The target was a DUF7660 domain-containing protein from Paenibacillaceae.

Target sequence, possibly a single domain of the protein: MNIHDKLANVKDVEGFISFIYALAEDLEQNPSQWANTDLTDYLNGIASWVEDRYELIEESKEEFSENINWNSIATILFVGSRYE

Starting minibinder sequence: MNYEGYSKKDIEFAKKLAKKLAEMAFGESLEEILSFAKSKLKKVLSKKYVNQSLKFVAEVINYVMGDDSLSEKEKKEKMAELIMNHILRRIKRQ

All structures and effects described here are computational predictions, and none has been checked by experiment.

## Variant 1: E59->K

The mutation E59->K, in the binder's third helix, was predicted to improve binding. The glutamate had formed a salt bridge with target R53, whereas the lysine rested against target L56. Elsewhere, binder N51 lost contact with target E84, and binder Q52 lost its hydrogen bond to the backbone of target Y83. These contacts do not readily explain the gain, but the target surface is rich in acidic residues and may suit a more positive partner. This variant became the working design.

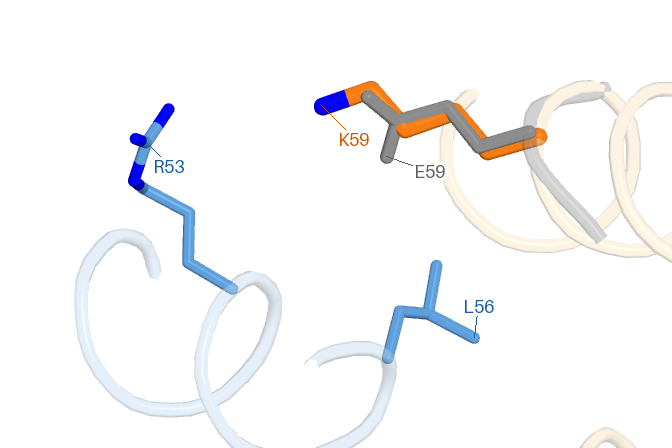
E59->K near target R53 and L56, with the old side chain in gray, the new one in orange and target residues in blue. These views use one predicted model apiece and draw its polar contacts as dashes; the text follows the consensus of the predictions, so the two can differ.

## Variant 2: K78->R and R90->K

Together, K78->R and R90->K in the fourth helix were predicted to improve binding. K78 had lain against target E59 and formed a salt bridge with it; arginine, with its broader charged group, paired with both E58 and E59. At position 90, lysine kept the salt bridge to target D52 but gave up the arginine's links to E51 and the S48 backbone. Binder K59 also came close to the like-charged target R53. The wider pairing at position 78 may have helped, although neither mutation was tested alone. Both were carried into the working design.

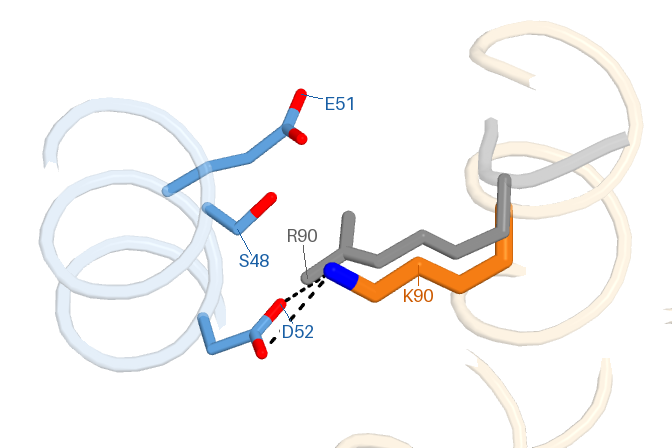
R90->K with target S48, E51 and D52.

## Variant 3: Q52->F and Y63->K

Combining Q52->F and Y63->K, both in the third helix, was predicted to impair binding severely. Binder Q52 had hydrogen-bonded to target S48 and fitted against Y83 and E84, while binder Y63 had covered target L56, E59 and S60. The variant could not be placed reliably on the target, leaving its new contacts unknown. Loss of either the polar amide or the aromatic ring could have contributed, and the pair was discarded.

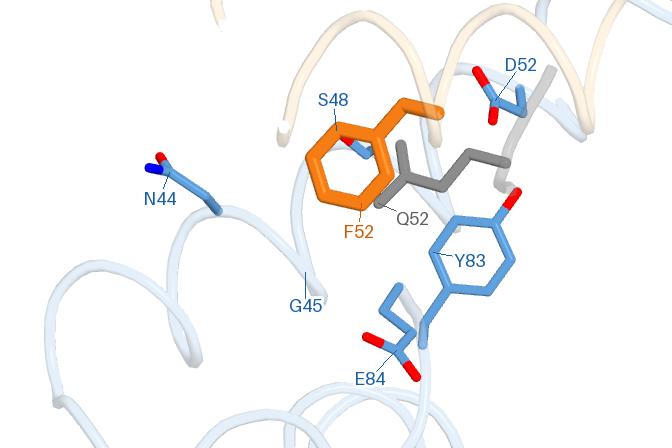
Q52->F among target residues including S48, Y83 and E84.

## Variant 4: Q52->F and R89->Q

When Q52->F was paired with R89->Q, the mutations were predicted to impair binding greatly. R89, in the binder's fourth helix, had lain along target E55 and formed a salt bridge with it. Glutamine lacks the charge for that pairing, just as phenylalanine at position 52 cannot hydrogen-bond to target S48. No dependable binding arrangement emerged, and the two effects could not be separated.

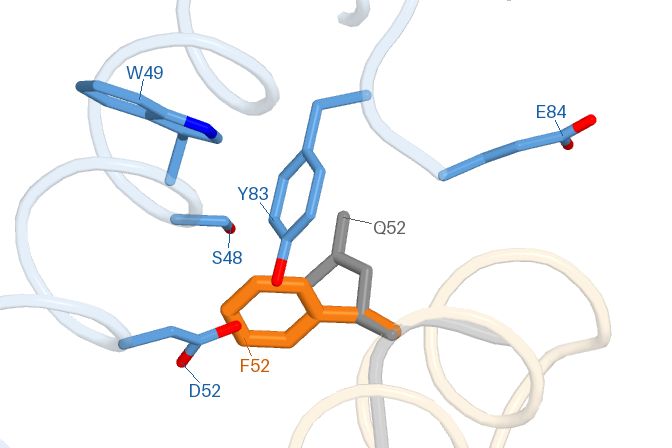
Q52->F laid onto the earlier design's pose, near target S48, Y83 and E84.

## Variant 5: R93->G

On its own, R93->G was predicted to impair binding sharply. This arginine, near the end of the binder's fourth helix, had formed a salt bridge with target E51. With glycine in its place, the binder's position on the target became uncertain. The salt bridge may be an important anchor, though glycine could also have loosened the end of the helix. The working design kept R93.

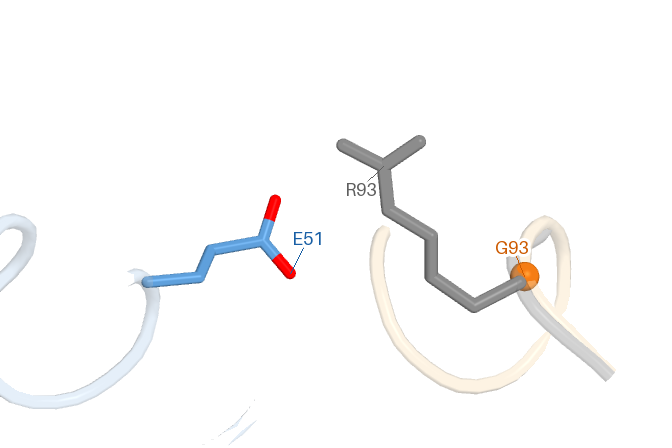
R93->G laid onto the earlier design's pose, beside target E51.

## Variant 6: Q52->F and K59->I

The mutations Q52->F and K59->I were jointly predicted to impair binding by a wide margin. Binder K59 had touched target L56 while sitting near the positive R53. Isoleucine could in principle suit the leucine and relieve that repulsion, but it also removed a positive charge facing an acidic target. Because the bond from binder Q52 to target S48 was sacrificed too, and no credible complex resulted, the isoleucine could not be judged separately.

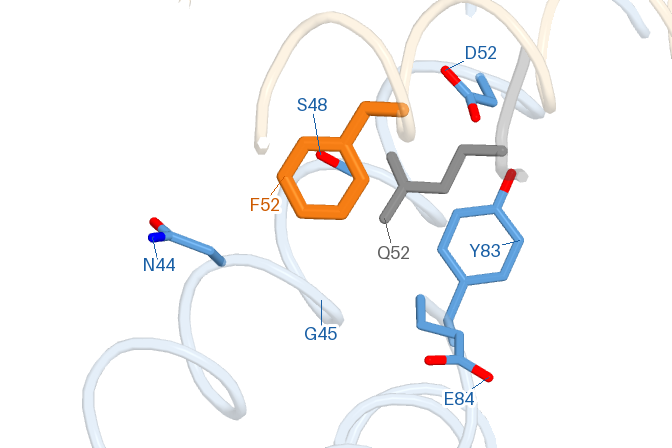
Q52->F with target S48, D52, Y83 and E84.

## Variant 7: K55->I and F56->H

Changing neighbors in the third helix, K55->I and F56->H, was predicted to impair binding markedly. Binder K55 had donated a hydrogen bond to the backbone of target E84, and binder F56 had pressed against target E55 and L56. An isoleucine side chain cannot make that bond, and histidine is smaller and more polar than phenylalanine. Either difference might account for the lack of a well-defined complex.

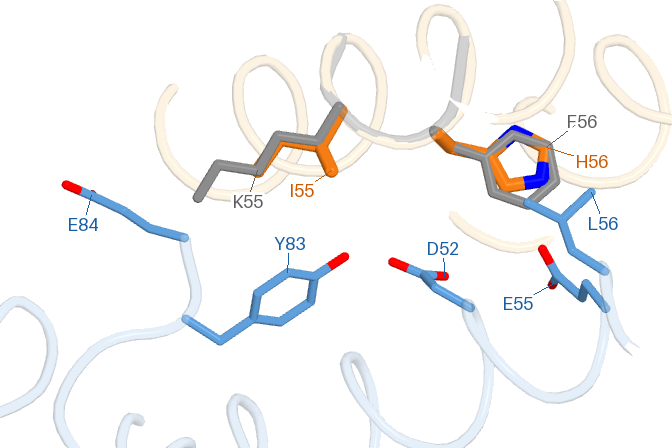
K55->I and F56->H laid onto the earlier design's pose, near target E55, L56 and E84.

## Variant 8: F56->K

The single mutation F56->K was predicted to impair binding substantially. In place of the ring's contacts with target E55 and L56, the lysine formed salt bridges with E51, D52 and E55, and the binder shifted. Binder K59 now reached target D52, Y83 and the E84 backbone, but binder K48 lost contact with E84, and binder Q52 with both Y83 and E84. The new charge pairs apparently could not replace the original fit, perhaps because exposed salt bridges contribute less than a well-seated hydrophobic ring.

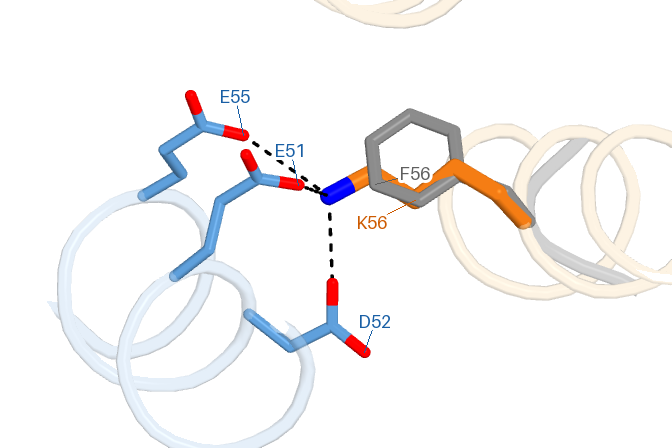
F56->K with target E51, D52 and E55, the old binder laid onto the new pose.

## Variant 9: K55->Y

K55->Y was predicted to impair binding heavily. The tyrosine settled against target Y83, but the lysine's hydrogen bond to the backbone of target E84 was gone. Since E84 ends the target chain, a positive side chain may be especially well suited to this acidic spot. Both tyrosine and the earlier isoleucine lacked that charge, and K55 was retained.

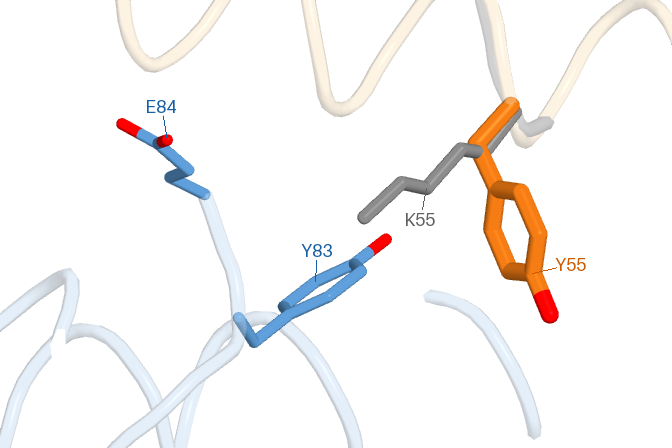
K55->Y beside target Y83 and E84.

## Variant 10: R89->Y

Introducing R89->Y was predicted to impair binding profoundly. The arginine had offered target E55 both a long side chain to rest against and an opposite charge; with tyrosine, the binder found no reliable placement. As with glutamine at this position, the charge was missing, which suggested that bulk and hydrogen-bonding ability were not enough.

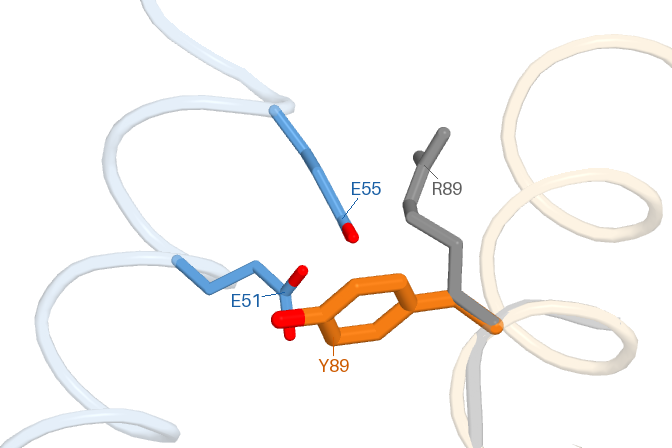
R89->Y laid onto the earlier design's pose, near target E51 and E55.

## Variant 11: Y63->N

Y63->N was predicted to impair binding. Whereas the tyrosine had spread across target L56, E59 and S60, the much shorter asparagine only grazed E59. The cost probably came from reduced surface contact, including the loss of cover for the hydrophobic leucine. The working design was unchanged.

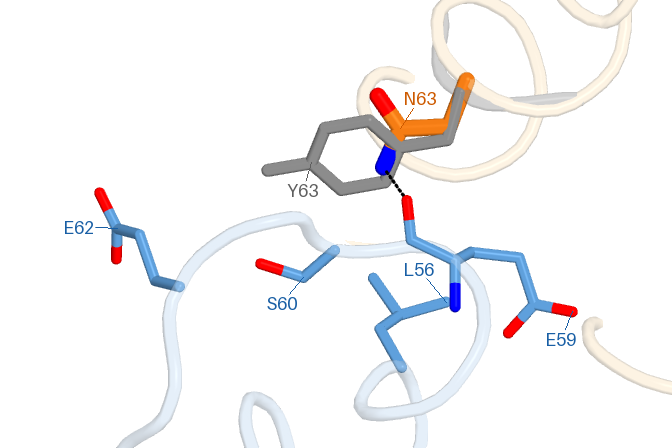
Y63->N with target L56, E59, S60 and E62.

## Variant 12: K59->E

The reversion K59->E was predicted to impair binding. Like the lysine, the glutamate leaned on target L56. It removed the like-charge encounter with target R53 but did not recover the starting design's salt bridge. Local contacts thus gave no clear explanation, although the result agreed with the first variant: the target's overall negative charge may matter more here than its nearby arginine.

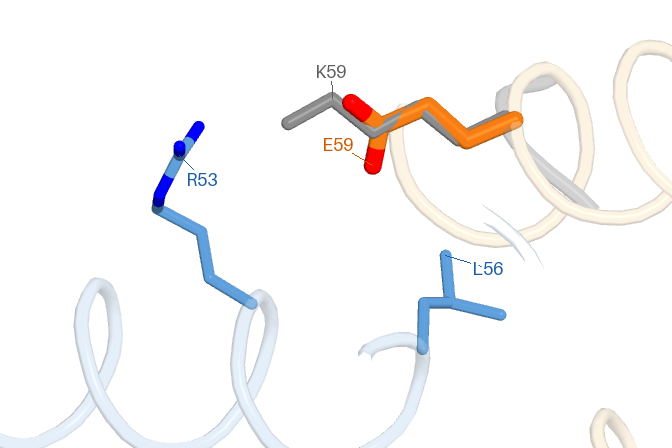
K59->E near target R53 and L56.

## Variant 13: Q52->F and Y63->T

Made together, Q52->F and Y63->T were predicted to impair binding drastically, and no trustworthy interface was obtained. Threonine is probably too short to span target L56, E59 and S60 as the tyrosine had, and phenylalanine again removed the group that bonded to target S48. Every variant containing Q52->F had now fared very poorly, but always alongside another mutation.

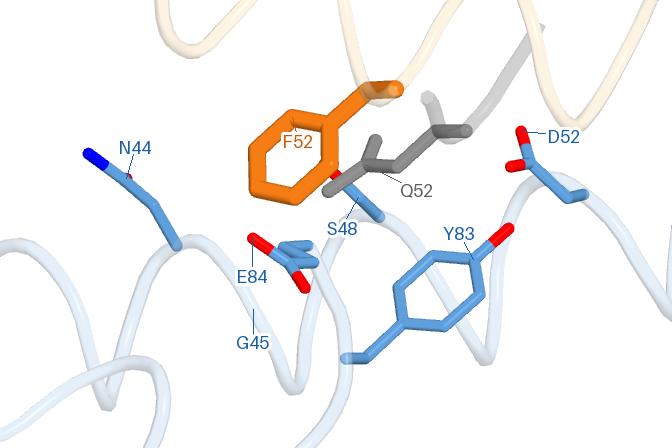
Q52->F near target G45, S48, Y83 and E84.

## Variant 14: Q52->L

By itself, Q52->L was predicted to impair binding severely. Leucine is close to glutamine in size, yet the binder no longer took up a well-defined position. The glutamine's amide therefore seemed important for bonding to target S48 while the side chain nestled against Y83 and E84. A need for that polar group would also fit the phenylalanine variants.

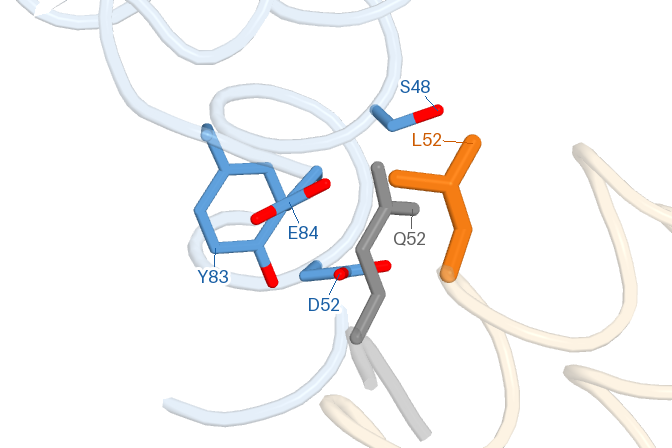
Q52->L with target S48, D52, Y83 and E84.

## Variant 15: Y63->K

Tested alone, Y63->K was predicted to impair binding, though less than it had with Q52->F. The lysine still touched target L56 but lost the tyrosine's contacts with E59 and S60. Binder R78 also lost its salt bridge to target E59, binder L82 parted from target L56, and binder K59 no longer lay near target R53. The ring may help to seat its neighbors, a role that added positive charge did not fill.

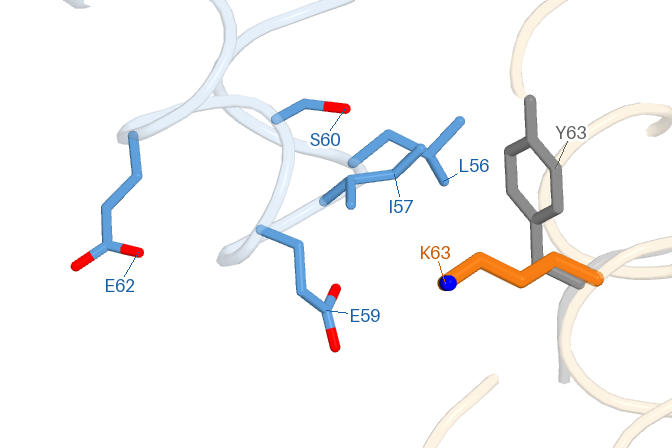
Y63->K among target residues including L56, E59 and S60.

## Variant 16: R78->L

R78->L was predicted to impair binding greatly. The arginine's salt bridges with target E58 and E59 disappeared, and the leucine made no lasting contact with the target. Binder Y63 also lost its hold on target L56, E59 and S60. With the preceding variant, this suggested that R78 and Y63 support each other in securing this end of the interface.

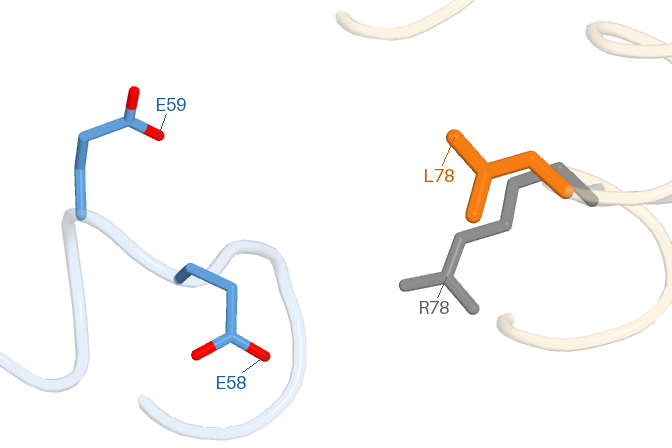
R78->L near target E58 and E59.

## Variant 17: L82->K and H86->F

The fourth-helix mutations L82->K and H86->F were predicted to impair binding markedly. Binder L82 had rested on target L56 and E59; the lysine stayed against E59, adding a salt bridge to it and a hydrogen bond to the E55 backbone, but left L56. Binder H86 had hydrogen-bonded to target E55, whereas the phenylalanine lay against D52. Uncovering the leucine or placing a nonpolar ring beside a carboxylate could each have been costly, and neither mutation was kept.

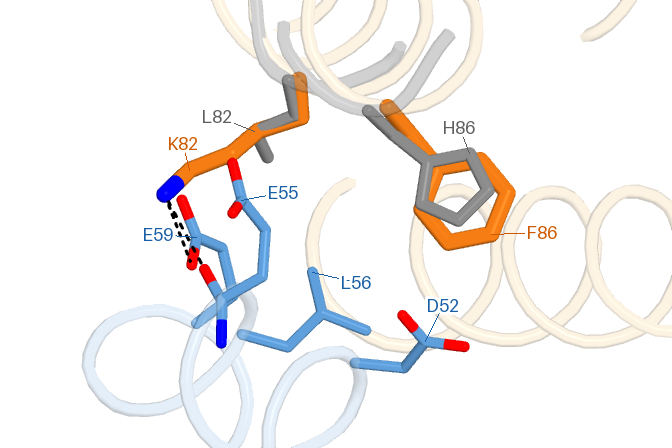
L82->K and H86->F with target D52, E55, L56 and E59.

## The final design

The best design was variant 2, which carried E59->K, K78->R and R90->K. It was predicted to bind far better than the starting design, and its interface was modelled with confidence.

Final sequence: MNYEGYSKKDIEFAKKLAKKLAEMAFGESLEEILSFAKSKLKKVLSKKYVNQSLKFVAKVINYVMGDDSLSEKEKKERMAELIMNHILRKIKRQ

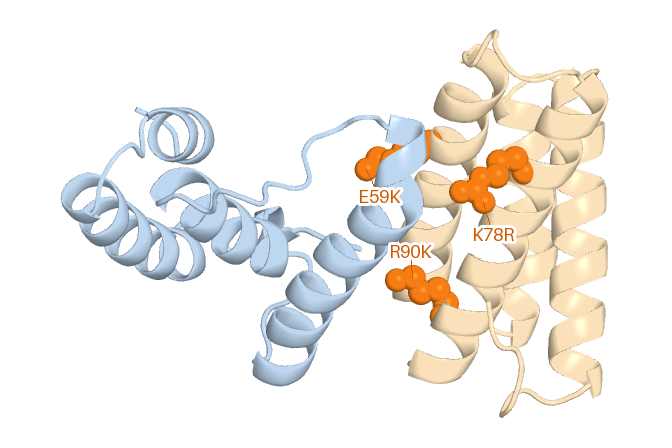
The final complex, with the target in pale blue, the binder in pale orange and side chains that differ from the start as orange spheres.

The predictions favored a binder that covered target L56 with hydrophobic side chains and met the surrounding acids with positive ones. Binder F56, V60, Y63 and L82 provided that cover, with the clearest support for aromatic rings at 56 and 63. Along the fourth helix, binder R78 paired with target E58 and E59, R89 with E55, K90 with D52 and R93 with E51, while H86 hydrogen-bonded to E55. At binder position 59, lysine was preferred to glutamate despite the nearby target R53.

Near the target's C-terminus, the predictions favored polar side chains: binder Q52 to bond with S48, and binder K55 to reach the E84 backbone. Binder K48, never varied, tied in target A35, N36, D41 and E84. The changes to avoid were nonpolar residues at binder position 52, loss of positive charge at 55, 59, 78, 89 or 93, and small or charged replacements for the rings around target L56, even when these created new salt bridges.